A binder for the Ig-like domain of mouse natural cytotoxicity triggering receptor 1 faces a mixed chemical problem. Along the target's strands and loops, aromatic rings lie among charged side chains and backbone polar groups, so covering the nonpolar surface risks burying polar atoms without partners.

Target sequence: KPSIMVTNGNSVNIWCQGAQSASEYQLYFEGSFFALERPKPSRSMNKVRFFISQMTSHTAGIYTCFYQSGELWSKSSNPLKLVVT

The starting design was a helical minibinder of 88 residues: SRALVRRLARRLIRRAREKGFDEFADNLSKNMDDRGVLVRSINFMSQIVRRDGDEEGQRLVRELKREVEEDPELRRARREVERAEAAQ

Every structure and outcome here was computed, and none was measured in an assay. Each variant was built from and compared with the parent, the best design up to that point. Mutations always refer to the binder.

## Variant 1

In Glu23Arg + Phe44Tyr, the glutamate had hydrogen-bonded to target Ser53 and packed on Phe34 and Ile52, while the phenylalanine had rested on target Phe29, Ser32, Phe33 and Phe34. The variant scored far below the parent, with no reliable binding mode. Arginine may have suited the Ser53 donors poorly, or the tyrosine hydroxyl may have crowded the aromatic patch.

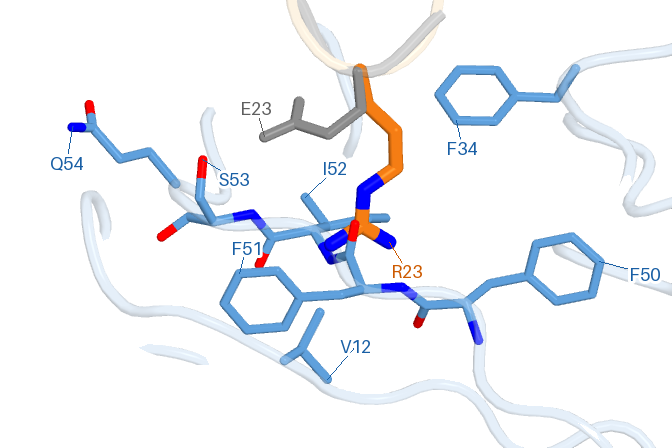
Glu23Arg laid onto the parent's pose near target Phe34, Ile52 and Ser53, with the old side chain gray, the new one orange and target residues blue. Only one of the repeated predictions is pictured each time, with dashes for its possible hydrogen bonds; the discussion ignores those that don't recur across predictions.

## Variant 2

Glu23Asp + Gln47Arg shortened the same glutamate and replaced a glutamine that had hydrogen-bonded to target Ser32 and the Glu30 backbone. This pair ranked higher and became the parent. Both new residues kept those hydrogen bonds, and Asp23 also packed on target Ser53. A less flexible acid, or a positive charge near Glu30, could explain the gain.

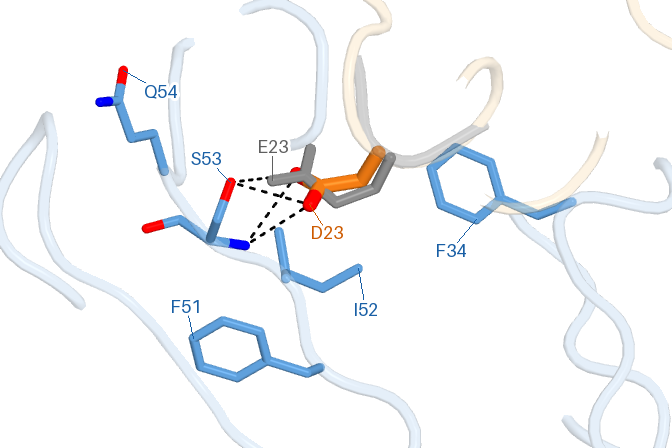
Glu23Asp beside target Phe34, Ile52 and Ser53.

## Variant 3

Glu85Gln + Gln88Arg altered the final helix and tail, where Glu85 had grazed target Tyr28 and Gln88 had packed on target Phe66 and Trp73. The ranking was essentially unchanged, and the parent stayed. Arg88 traded Trp73 for Tyr28, Gln85 remained marginal, and binder Arg40 lost its hydrogen bond to target Gln26. Gains and losses may have cancelled.

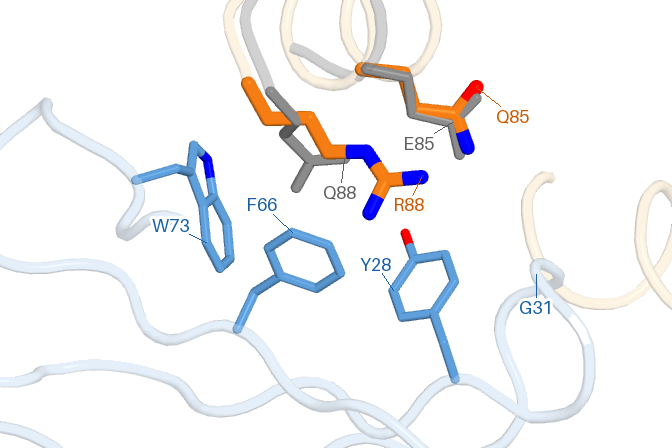
Gln88Arg and Glu85Gln near target Tyr28, Phe66 and Trp73.

## Variant 4

Phe24Trp + Lys30Glu + Phe44Tyr + Arg47Asn changed both phenylalanines lying on target Phe34, the lysine paired with target Glu37, and the arginine bonded to target Glu30 and Ser32. It ranked far lower, and no dependable complex emerged. The new glutamate probably repelled Glu37, although larger rings or the shorter Asn47 could also have been responsible.

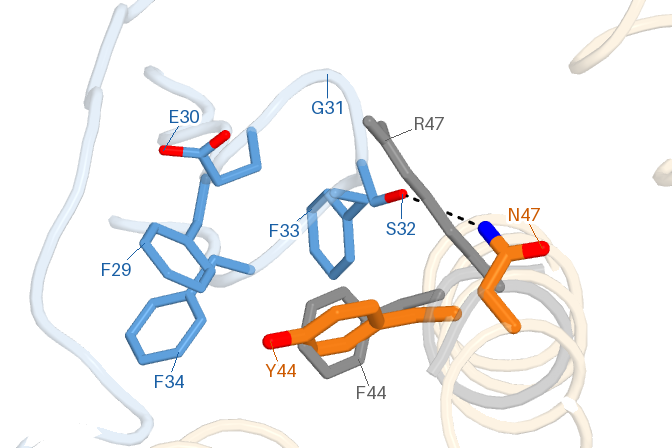
Phe44Tyr and Arg47Asn beside target residues Phe29 through Phe34.

## Variant 5

Asp23Thr + Arg40Glu + Arg47Lys + Glu85Asp came next. Asp23 had bonded to target Ser53, Arg40 to Gln26 and Tyr28, and Arg47 to Glu30 and Ser32; Glu85 had only brushed target Tyr28. The result fell far below the parent, without a trustworthy pose. Several polar contacts were altered together, and an acid at position 40 may have been unwelcome beside target Phe33.

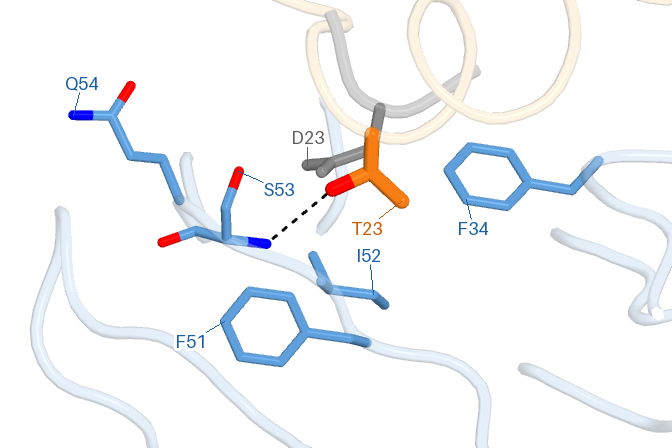
Asp23Thr near target Phe34, Ile52 and Ser53.

## Variant 6

Before Asn31His + Arg40Leu, the asparagine had scarcely reached target Leu36 and Arg38, and the arginine had packed on target Gln26 and Phe33 while hydrogen-bonding to Gln26 and Tyr28. The variant scored above the parent and replaced it. His31 packed on Leu36 and hydrogen-bonded to its backbone. Leu40 kept only the Phe33 contact, so the arginine's hydrogen bonds were apparently dispensable. Binder Ala84 also gained target Trp73, while Val37 lost Leu36. Either the new backbone bond or a nonpolar neighbor for Phe33 may have helped.

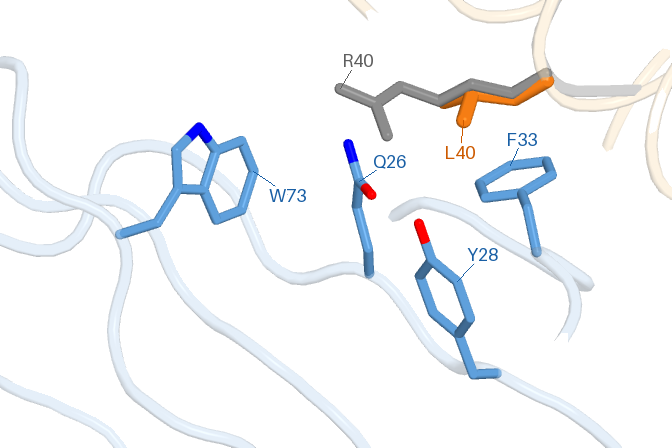
Arg40Leu among target Gln26, Tyr28, Phe33 and Trp73.

## Variant 7

Phe21Arg + Phe24Glu put charges in place of rings that had lain on target His58 and Thr59, and on Phe34, respectively. It ranked far lower and could not be placed with confidence. Charged groups are costly to strip of water and probably made poor substitutes for this aromatic packing.

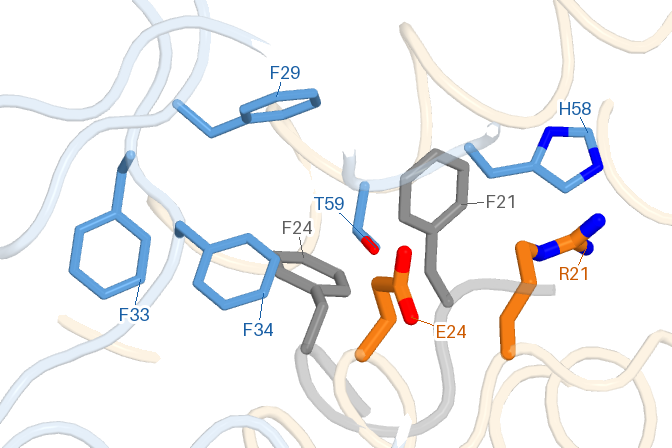
Phe21Arg and Phe24Glu near target Phe34, His58 and Thr59.

## Variant 8

In Lys19Leu + Phe44Tyr + Arg47Asp + Gln88Glu, Lys19 had grazed target His58, Phe44 had covered the aromatic patch, Arg47 had met target Glu30 and Ser32, and Gln88 had touched target Tyr28, Phe66 and Trp73. The combination scored far below the parent, leaving the pose uncertain. Asp47 plausibly repelled Glu30. Tyr44 again accompanied a steep fall, but was never tested alone.

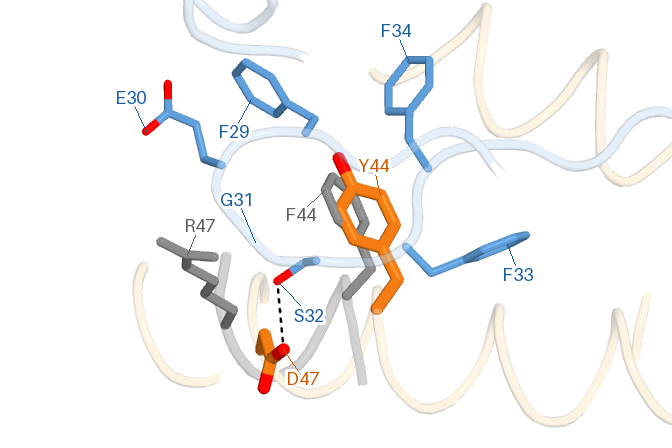
Phe44Tyr and Arg47Asp beside target residues Phe29 through Phe34.

## Variant 9

Phe44Glu + Glu85Met removed the ring on target Phe29, Phe33 and Phe34, along with a glutamate that in this parent hydrogen-bonded to target Tyr28. A far lower rank followed, with no credible pose. Burying a carboxylate among phenylalanines seemed the likelier cause, since Glu85 had been changed before without evident cost.

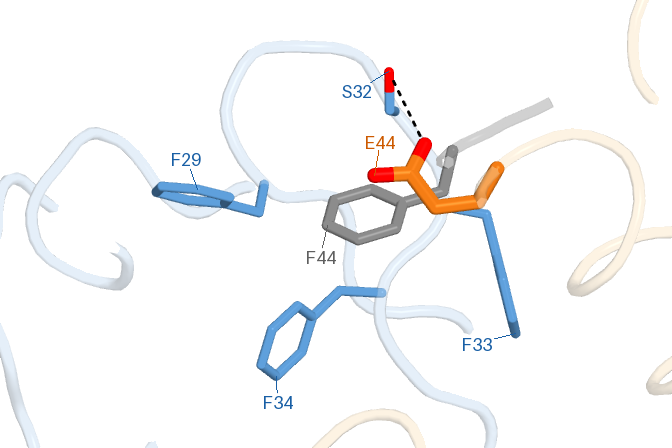
Phe44Glu against target Phe29, Ser32, Phe33 and Phe34.

## Variant 10

Asp23Ser + Asp34Glu + Val37Ala + Gln88Arg involved the hydrogen bonds to target Ser53, a salt bridge with target Arg38, packing on target Phe33, and the tail's contacts with target Tyr28, Phe66 and Trp73. It scored about level with the parent, which was retained. Ser23 preserved the Ser53 bonds, suggesting that a charge was unnecessary there, and Glu34 preserved the salt bridge. Ala37 lost Phe33, while Arg88 added a hydrogen bond to target Gln26, perhaps in compensation.

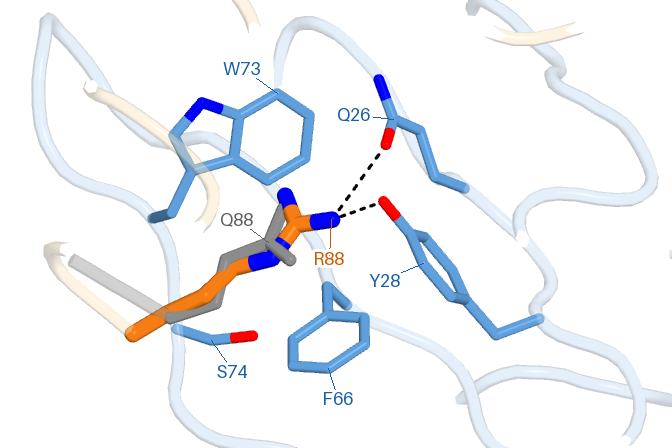
Gln88Arg among target Gln26, Tyr28, Phe66 and Trp73.

## Variant 11

Lys19Leu + Gly36Arg + Leu40Trp + Ala87Met replaced residues with sparse contacts. Lys19 had skimmed target His58, Gly36 had no steady partner, Leu40 had packed on target Phe33, and Ala87 had brushed target Trp73 and Lys75. The variant ranked higher and was carried forward.

Arg36 formed a salt bridge with target Glu24, despite lying near the like charge of Arg38. Trp40 spanned target Gln26, Phe33 and Trp73. Met87 packed on target Leu72 and Trp73, and its backbone hydrogen-bonded to Lys75; Leu19 remained peripheral. Binder Gln88 gained a bond to target Gln26, Asp23 regained target Phe34, and Glu85 lost its bond to Tyr28. Broader nonpolar coverage and the new ion pair probably contributed, though neither was isolated.

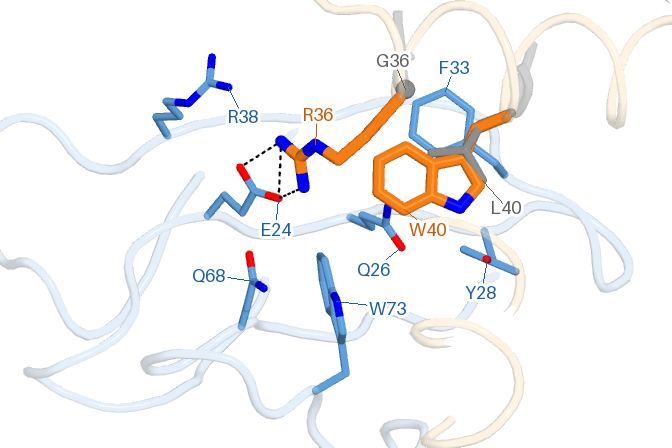
Leu40Trp and Gly36Arg near target Glu24, Gln26, Phe33, Arg38 and Trp73.

## Variant 12

In Leu19Met + Asn27Asp + Arg47Glu + Ala84Gly, Leu19 had grazed target His58, and Asn27 had packed on target Ala35 and bonded to Glu37 and the Leu36 backbone. Arg47 had engaged target Phe29, Glu30 and Ser32, and Ala84 target Trp73. The variant scored far below the parent and gave no convincing complex. Both new acids would have faced target glutamates, making repulsion a reasonable explanation; glycine may also have loosened its helix.

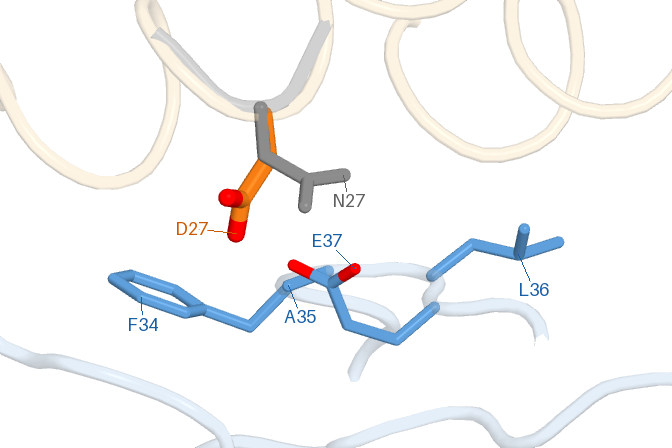
Asn27Asp laid onto the parent's pose beside target Ala35, Leu36 and Glu37.

## Variant 13

Arg47Lys + Gln88Ala changed the arginine bonded to target Ser32 and the Phe29 and Glu30 backbone, and the glutamine that bonded to target Gln26 and Tyr28 and packed on Phe66 and Trp73. The pair ranked far lower. Lys47 kept only the Glu30 backbone bond, Ala88 touched only Phe66, and binder Met87 lost Trp73. Lysine preserved the charge but apparently could not reproduce arginine's spread of donors, although the trimmed tail could equally explain the fall.

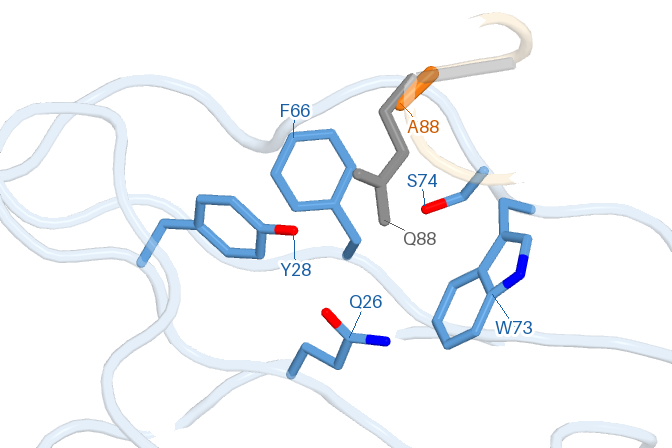
Gln88Ala near target Gln26, Tyr28, Phe66 and Trp73.

## Variant 14

Phe44Gln + Met87Lys exchanged the ring on the target's phenylalanine patch and the methionine on target Leu72 and Trp73. Its score dropped far below the parent's, and the binding mode was unresolved. Both nonpolar contacts were probably compromised, and Lys87 may also have been repelled by target Lys75.

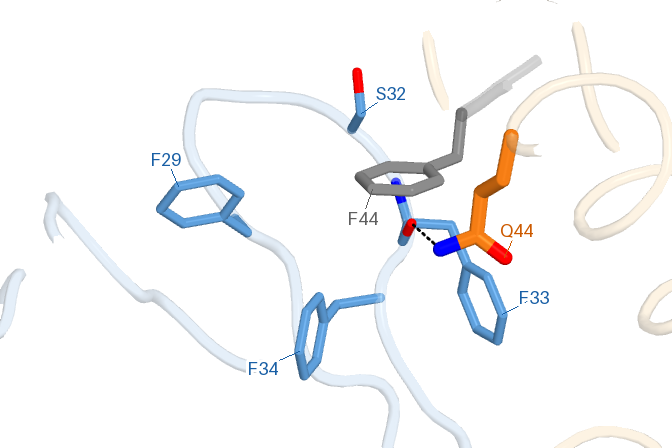
Phe44Gln against target Phe29, Ser32, Phe33 and Phe34.

## Variant 15

Asn27Ser + Lys30Arg + Arg47Ser + Ala84Leu altered both partners of target Glu37, the arginine at the target's Glu30 loop, and the alanine on target Trp73. This variant ranked lower. Arg30 kept the salt bridge, but Ser27 lost Glu37, Ser47 held only target Ser32, and binder Gln88 lost its hydrogen bonds. Leu84 added packing on target Gln68, and new bonds appeared from binder Arg36 to Gln68 and from Trp40 and Glu85 to target Tyr28. These apparently did not offset the losses.

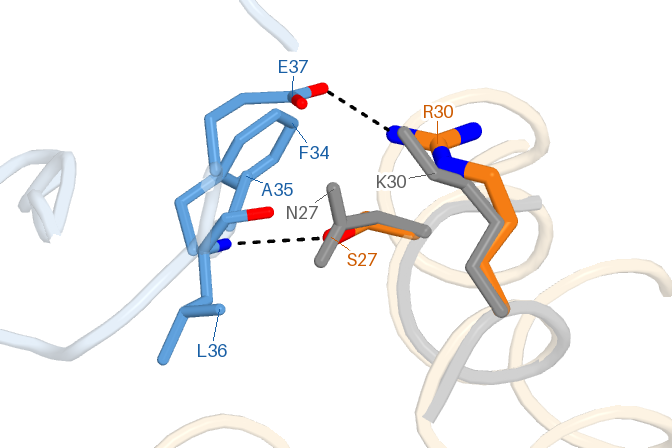
Asn27Ser and Lys30Arg beside target Ala35, Leu36 and Glu37.

## Variant 16

Glu85Phe + Gln88Tyr put rings where Glu85 had grazed target Tyr28 and Gln88 had contacted target Gln26, Tyr28, Phe66 and Trp73. The design scored far below the parent. Phe85 found no steady partner. Tyr88 kept Phe66 but shifted to target Ser74 and Lys75, bonding to the Ser74 backbone, while binder Met87 lost Leu72 and Trp73. The added bulk may have displaced the tail.

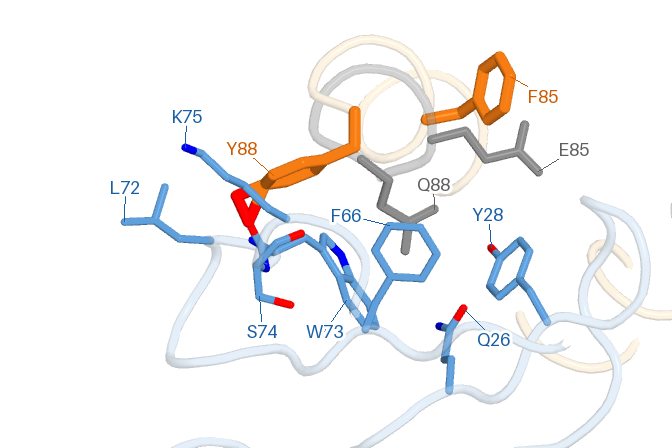
Gln88Tyr and Glu85Phe near target Tyr28, Phe66, Trp73, Ser74 and Lys75.

## Variant 17

Phe21Trp + Gln88Glu enlarged the ring on target His58 and Thr59 and made an acid of the amide bonded to target Gln26 and Tyr28. It ranked far lower. Trp21 gained target Phe29 and Phe34 but lost Thr59, and Glu88 retained only target Phe66. Binder Met87 again lost Leu72 and Trp73, although Arg36 and Glu85 gained bonds to target Gln68 and Tyr28, respectively. Losing the amide's donor may have unseated the tail, but a cost from Trp21 could not be excluded.

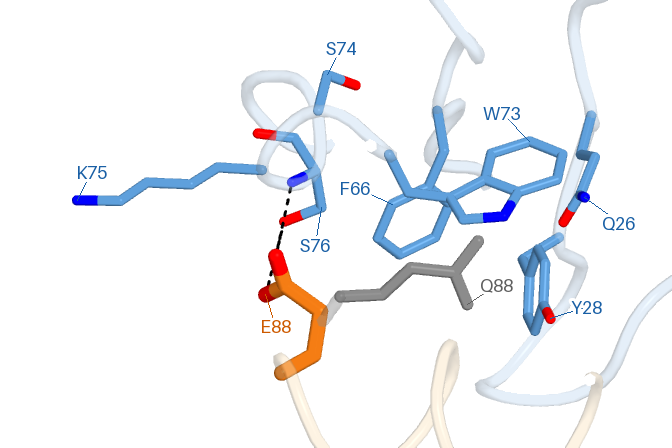
Gln88Glu near target Gln26, Tyr28, Phe66 and Trp73.

## What the predictions favored

Variant 11 was the best overall, ranking far higher than the start, with a confidently predicted interface. It carried Lys19Leu + Glu23Asp + Asn31His + Gly36Arg + Arg40Trp + Gln47Arg + Ala87Met.

Final sequence: SRALVRRLARRLIRRARELGFDDFADNLSKHMDDRRVLVWSINFMSRIVRRDGDEEGQRLVRELKREVEEDPELRRARREVERAEAMQ

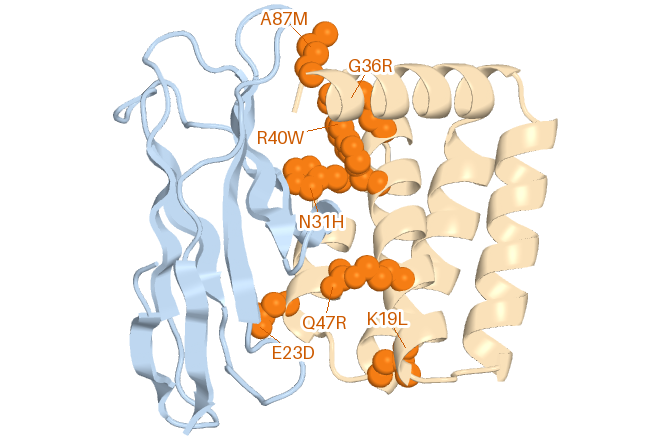
The final complex, with the target pale blue, the binder pale orange and side chains that differ from the start as orange spheres.

The predictions favored a nonpolar center: binder Phe44 and Phe24 on the target's phenylalanine patch, Phe21 on target His58 and Thr59, and Trp40 with Met87 around target Trp73. Around it they favored matched polar groups, with a small hydrogen-bonding residue at binder position 23 (aspartate or serine) for target Ser53, Asn27 and His31 for the target Leu36 backbone, and Arg47 for the Glu30 loop. Positive residues at binder positions 30 and 36 suited target Glu37 and Glu24, and an acid at 34 suited target Arg38. Gln88 linked target Gln26 and Tyr28, and arginine was tolerated there in earlier parents.

Most mutations were tested in groups, so the cautions are inferences. The predictions disfavored tyrosine, glutamate or glutamine at binder position 44, charges replacing Phe21 and Phe24, acids facing target Glu30 or Glu37, and tail changes that gave up the Gln88 hydrogen bonds and the Met87 packing.